# Mutational analysis of a minibinder against a PD-(D/E)XK nuclease family protein

The target was a PD-(D/E)XK nuclease family protein from Pseudomonadota.

Target sequence: MLSMLSNSEPRGLPGTSIYRVERQRAAEGRPLDVIIVQANDSLGESAVLEIQVKRGITFSPGDPVFRKVVYQIAEASPRNDFRTTRYELAIATARTSRKIDGAFQDVLTWARQLGNATTFTARIHRPGSANDDMHMFVETFRTHLHEAGVPNNDEAVWQLQRRLQILVFDVTALGSASEALDKG

Starting binder sequence: DDDLDYVFENEEEKERFKAILRKFQDKIGIAGFGKKGGNTIFEFKFNENVSEEEVREFLRDLIAFFLSILPV

A model of the two together, with the target as the first chain:
Amino acid sequence: MLSMLSNSEPRGLPGTSIYRVERQRAAEGRPLDVIIVQANDSLGESAVLEIQVKRGITFSPGDPVFRKVVYQIAEASPRNDFRTTRYELAIATARTSRKIDGAFQDVLTWARQLGNATTFTARIHRPGSANDDMHMFVETFRTHLHEAGVPNNDEAVWQLQRRLQILVFDVTALGSASEALDKG
Amino acid sequence: DDDLDYVFENEEEKERFKAILRKFQDKIGIAGFGKKGGNTIFEFKFNENVSEEEVREFLRDLIAFFLSILPV
Repeated sequence: MLSMLSNSEPRGLPGTSIYRVERQRAAEGRPLDVIIVQANDSLGESAVLEIQVKRGITFSPGDPVFRKVVYQIAEASPRNDFRTTRYELAIATARTSRKIDGAFQDVLTWARQLGNATTFTARIHRPGSANDDMHMFVETFRTHLHEAGVPNNDEAVWQLQRRLQILVFDVTALGSASEALDKG
Repeated sequence: DDDLDYVFENEEEKERFKAILRKFQDKIGIAGFGKKGGNTIFEFKFNENVSEEEVREFLRDLIAFFLSILPV
């Protein structure tokens, strides 16, 4: 099965009404490339997908790239448009691993599937339910939110993880395929 | 002056971006682009006949392209 392709398809965008894609490319500073996709659904509701492009993110407790991403999520979280509209955050990466494809995706899936923070937190902490990598991912995320000034509570963790996506690309294969089609 | 030369660092990058656009022919095109405050902004026009699957494929290719040209 093409699971890598399913992990590379953004969600939270309403069909075919995309009208703007922004790429932010900082000048000579260390650029954090951000792609902002804006769309409207058939009911006129706005949706935003903010895609942060991180080639080598590991999501480990010591990963400064992951820390910076969580700080950016924390900064976005009090904004009215973030709180009241379809606003999703994605991390697009060229890195894959068993932890990323399994444990971390499972946490994000649970955050989206479970309807409140109490249920999500109970599932994470129930004996035999989540593995050590899942616990570490949630705790690292919580720690970085707290460092950024977000109150350390289960509601904040759940609300922000349910709006987070990890998109995994094999950029060598995908980029090459696109170029091959252009040579015509 | 809608030339893409000032957006991309080299001809290879420009041609790869144009390859993505040509793959989708008349269904997806550039409606505008430019720079503002160090940002590069692309606006796309989508034909009403474009499918949701085609939009997702376009975004996947575009994101993969931007990933491939990142500095290390």

All structures and outcomes below reflect a computer model's assessment of the interface, and none was measured experimentally.

## 1. Thr40 to Asn

Binder Thr40, in strand 2, shared a backbone hydrogen bond with target Arg23. Its mutation to Asn left predicted binding about the same, and the starting sequence remained the working design. The bond survived a shift in pose, probably because it needed no particular side chain.

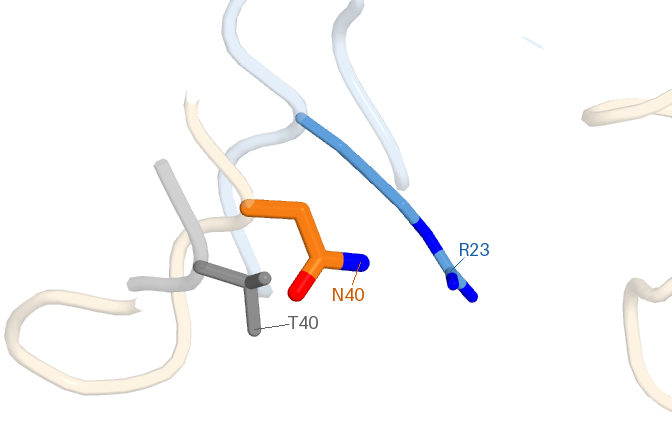
Thr40 to Asn beside target Arg23, with the old side chain gray, the new one orange and the target blue. Each close-up shows one of several predicted models, with close polar atoms joined by dashes; the text goes by what most predictions agree on, which may be fewer bonds.

## 2. Leu70 to Ser

Leu70, in the binder's terminal loop, lay against target Asp33 and Val53. Serine made little difference to predicted binding and was not kept. This variant could not be placed reliably on the target, so its contacts offered no explanation.

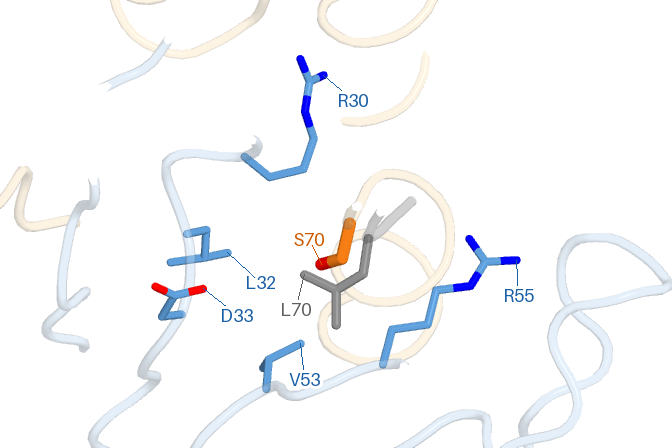
Leu70 to Ser with target Asp33, Val53 and Arg55.

## 3. Ala64 to Trp

Binder Ala64, in helix 3, touched target Leu174. Tryptophan was predicted neither to boost nor to diminish binding and was set aside. It reached target Phe169 and Val171 and hydrogen-bonded to the Asp170 backbone. These gains may have been offset at target Arg20, which lost its salt bridge to binder Glu43 and came near the like-charged binder Lys36.

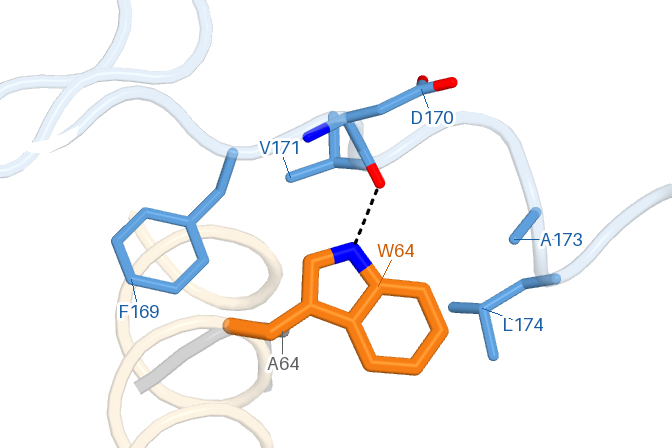
Ala64 to Trp with target Phe169, Asp170, Val171 and Leu174.

## 4. Glu9 to Met and Lys18 to Gly

Binder loop residue Glu9 formed a salt bridge with target Arg25, while Lys18, in helix 2, had no persistent target contact. Predicted binding was essentially unchanged by the pair, which was dropped. Neither new residue engaged the target steadily, and binder Glu43 also lost its salt bridge, suggesting that neither ion pair was essential.

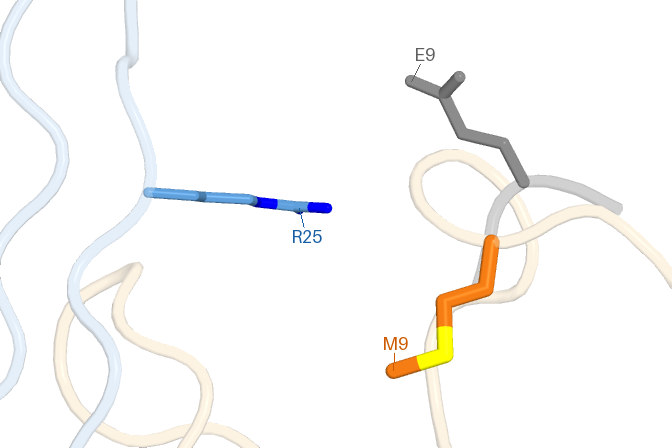
Glu9 to Met beside target Arg25.

## 5. Arg16 to Gly and Arg60 to His

Binder Arg16, in helix 2, lacked a steady target partner, whereas Arg60, in helix 3, touched target Ser8 and Phe169. The variant was predicted to bind much like the working design, which was retained. Gly16 made no lasting contact and His60 still met target Phe169, so neither arginine appeared necessary.

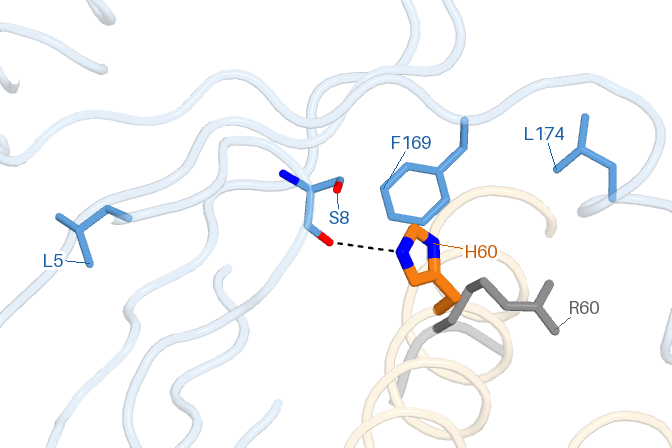
Arg60 to His with target Ser8, Phe169 and Leu174.

## 6. Phe44 to Val, Arg56 to Tyr and Leu70 to Ser

In the binder, Phe44 of strand 2 rested on target Val21, Arg56 of helix 3 grazed target Glu9 and Pro10, and Leu70 touched target Asp33 and Val53. Together the mutations were predicted to boost binding, and all entered the working design.

In a shifted pose, Val44 only skimmed target Tyr19, Arg20 and Val21, Tyr56 lay against target Pro10, and the Ser70 backbone hydrogen-bonded to target Arg55. Aromatic rings often pack well on proline, but the gain could not be assigned to any single mutation.

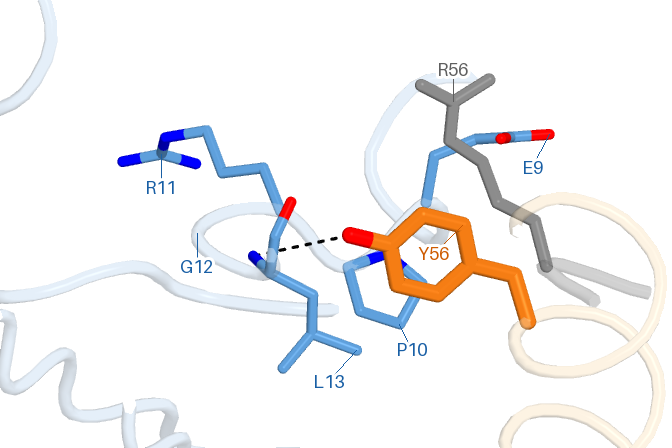
Arg56 to Tyr with target Glu9, Pro10 and Leu13.

## 7. Val44 to Leu

Binder Val44 made only marginal contact with target Tyr19, Arg20 and Val21. Leucine was predicted to diminish binding, so valine stayed. Although Leu44 packed against target Val21, the pose moved, separating binder Arg60 from target Met4 and binder Leu62 from target Ile35. A β-branched side chain such as valine may have suited this strand better.

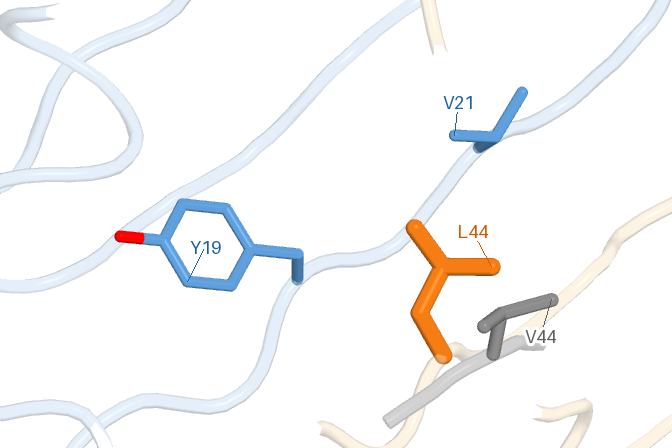
Val44 to Leu with target Tyr19 and Val21, the old binder overlaid on the new pose.

## 8. Glu43 to Pro and Val55 to Gln

Binder Glu43, in strand 2, formed a salt bridge with target Arg20, and Val55, in helix 3, touched target Tyr19. A boost in binding was predicted for this variant, which became the working design.

Pro43 merely brushed the target, whereas Gln55 packed against target Ile18 and hydrogen-bonded to its backbone and to target Ser17. The pose changed, also bringing binder Phe46 and Tyr56 onto target Ile18. These contacts plausibly outweighed the lost salt bridge, though neither mutation was tested alone.

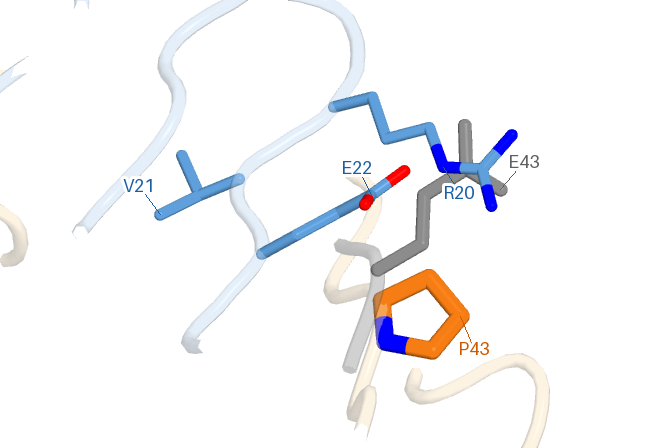
Glu43 to Pro with target Arg20, Val21 and Glu22.

## 9. Phe42 to Tyr and Val44 to Ile

Along binder strand 2, Phe42 leaned on target Arg23 and Val44 shared a backbone hydrogen bond with target Val21. The mutations had no clear effect on predicted binding and were not adopted. Tyr42 and Ile44 packed against the same respective partners, consistent with their conserved aromatic and β-branched character.

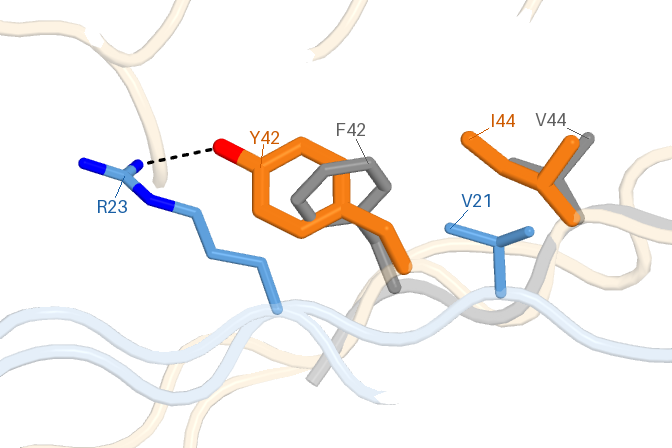
Val44 to Ile and Phe42 to Tyr with target Val21 and Arg23.

## 10. Arg60 to Asp

Binder Arg60 now only grazed target Ser3, Leu5 and Phe169. Aspartate was predicted to boost binding and was carried forward. Asp60 settled against target Phe169, perhaps because a shorter side chain fitted more easily. However, histidine had touched the same ring in variant 5 without benefit, so the contacts did not fully explain the gain.

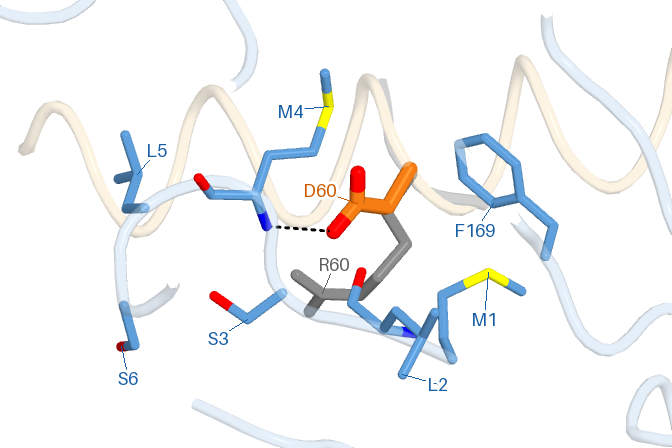
Arg60 to Asp with target Ser3, Leu5 and Phe169.

## 11. Arg16 to Phe and Leu67 to Ala

Binder Arg16 lightly touched target Leu174, while Leu67, in helix 3, sat among target Val53, Lys54, Arg55, Ala92, Thr93, Phe169 and Val171. The pair was predicted to diminish binding and was discarded. The pose shifted and Phe16 packed against target Leu174, but Ala67 retained only target Phe169. Emptying this largely nonpolar pocket was a likely cause, although the variant did not isolate it.

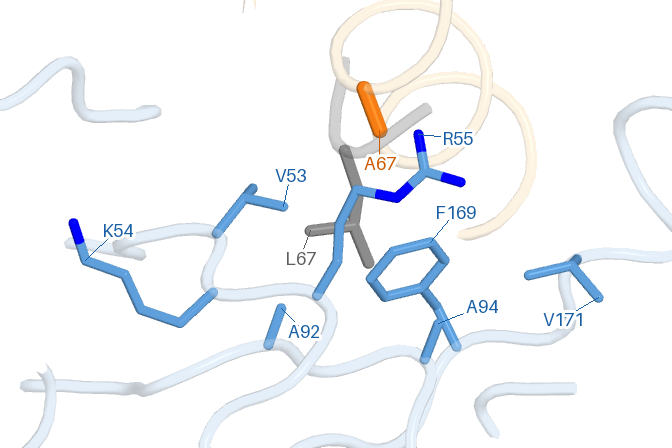
Leu67 to Ala with target Val53, Arg55, Ala92, Phe169 and Val171.

## 12. Gln55 to Phe

Binder Gln55 lay against target Ile18 and hydrogen-bonded to its backbone. Phenylalanine was predicted to diminish binding sharply, and glutamine was retained. No reliable pose emerged, but a bulky ring unable to replace the amide's hydrogen bond would plausibly fit poorly here.

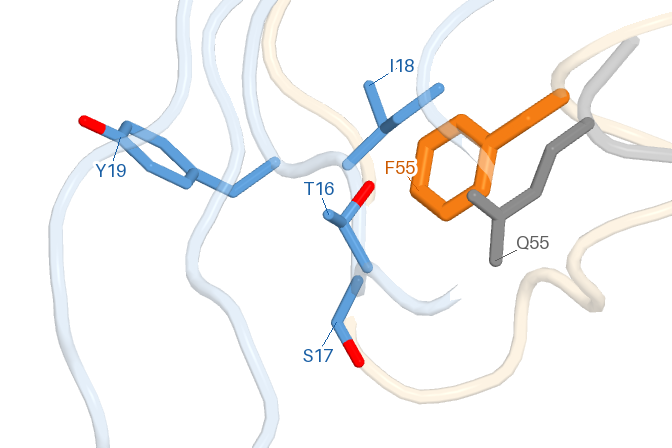
Gln55 to Phe with target Ser17, Ile18 and Tyr19.

## 13. Pro43 to Thr

Binder Pro43 made only glancing contact with target Arg20 and Val21. Threonine, predicted to boost binding, joined the working design. Thr43 packed against target Arg20 and Glu22, binder Asn39 gained a backbone hydrogen bond with target Arg25, and binder Ile41 met target Arg23 and Gln24. Threonine favors strand geometry and has the backbone NH that proline lacks, which probably improved pairing between the strands.

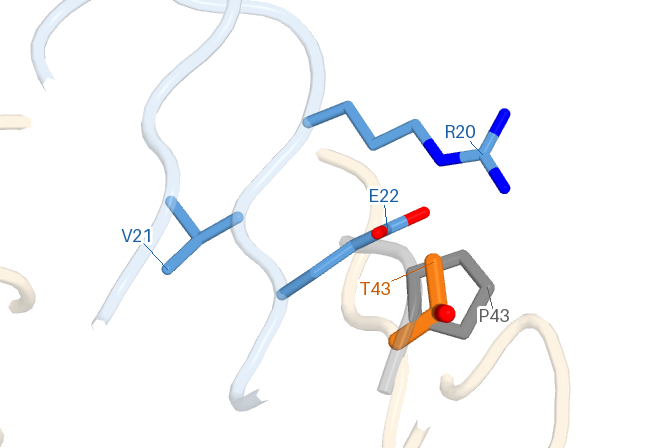
Pro43 to Thr with target Arg20, Val21 and Glu22, the old binder overlaid on the new pose.

## 14. Leu67 to Val

Binder Leu67 contacted target Val53, Arg55, Ala92, Thr93, Phe169 and Val171. With valine, predicted binding held roughly steady, and leucine was kept. Val67 lost target Phe169 but gained Ala94 and preserved the other contacts, suggesting that it filled the pocket adequately where alanine had not.

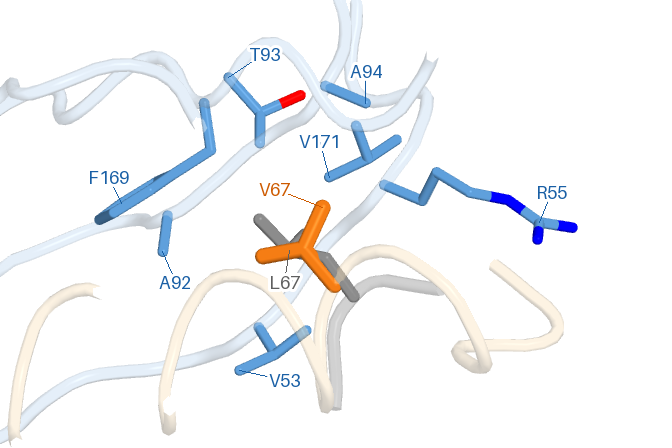
Leu67 to Val with target Val53, Ala92, Ala94, Phe169 and Val171.

## 15. Thr40 to Asn and Leu62 to Phe

Binder Thr40 now skimmed target Glu22, Arg23 and Gln24, and Leu62, in helix 3, scarcely reached target Val21. This combination was predicted to boost binding, and both mutations were kept.

Phe62 packed against target Val21, Arg23 and Ile35. Backbone pairing rearranged, linking binder Asn40 to target Arg25 and binder Gly38 to target Ala27. Fuller packing, the new pairing or both may have helped. Asn40 alone had been neutral, but in a different background, so the contributions remained unresolved.

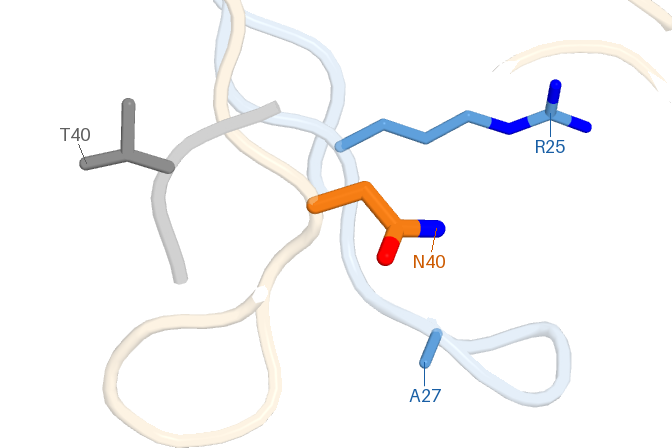
Thr40 to Asn with target Arg25 and Ala27, the old binder overlaid on the new pose.

## Final design and target preferences

Variant 15 was the best design overall, with a confidently modelled interface and predicted binding far above that of the start.

Final binder sequence: DDDLDYVFENEEEKERFKAILRKFQDKIGIAGFGKKGGNNIFTVKFNENVSEEEQYEFLDDFIAFFLSISPV

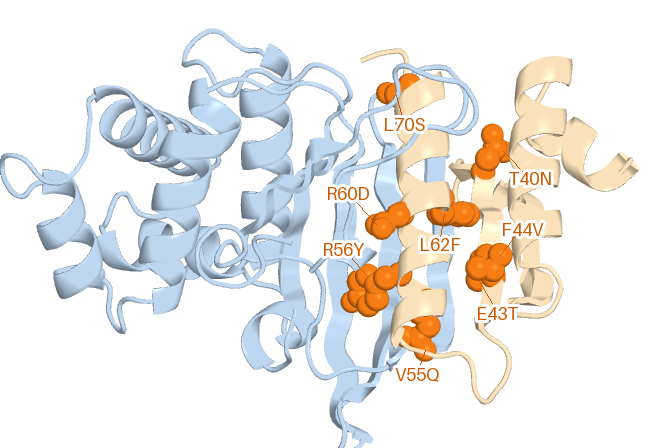
The final complex, with the target pale blue, the binder pale orange and side chains that differ from the start as orange spheres.

The predictions favored a binder whose residues 38 to 46 paired backbone to backbone with target Tyr19 to Ala27. Strand-forming, β-branched side chains suited this segment, with Thr at 43 and Val or Ile at 44, whereas the original salt bridges appeared dispensable.

On binder helix 3, they favored a hydrogen-bonding Gln55 near target Ser17 and Ile18, Asp60 beside target Phe169, and Leu or Val at 67 in the pocket around target Val53 and Ala92. Binder Leu59, Phe62, Ile63 and Phe66 supplied a nonpolar face, and the terminal loop's backbone bonded to target Arg55. Binder Asn40, Tyr56, Phe62 and Ser70 were favored only in combination with other mutations. The predictions argued against Pro at binder position 43, Leu at 44, probably Ala at 67 and, most strongly, Phe at 55.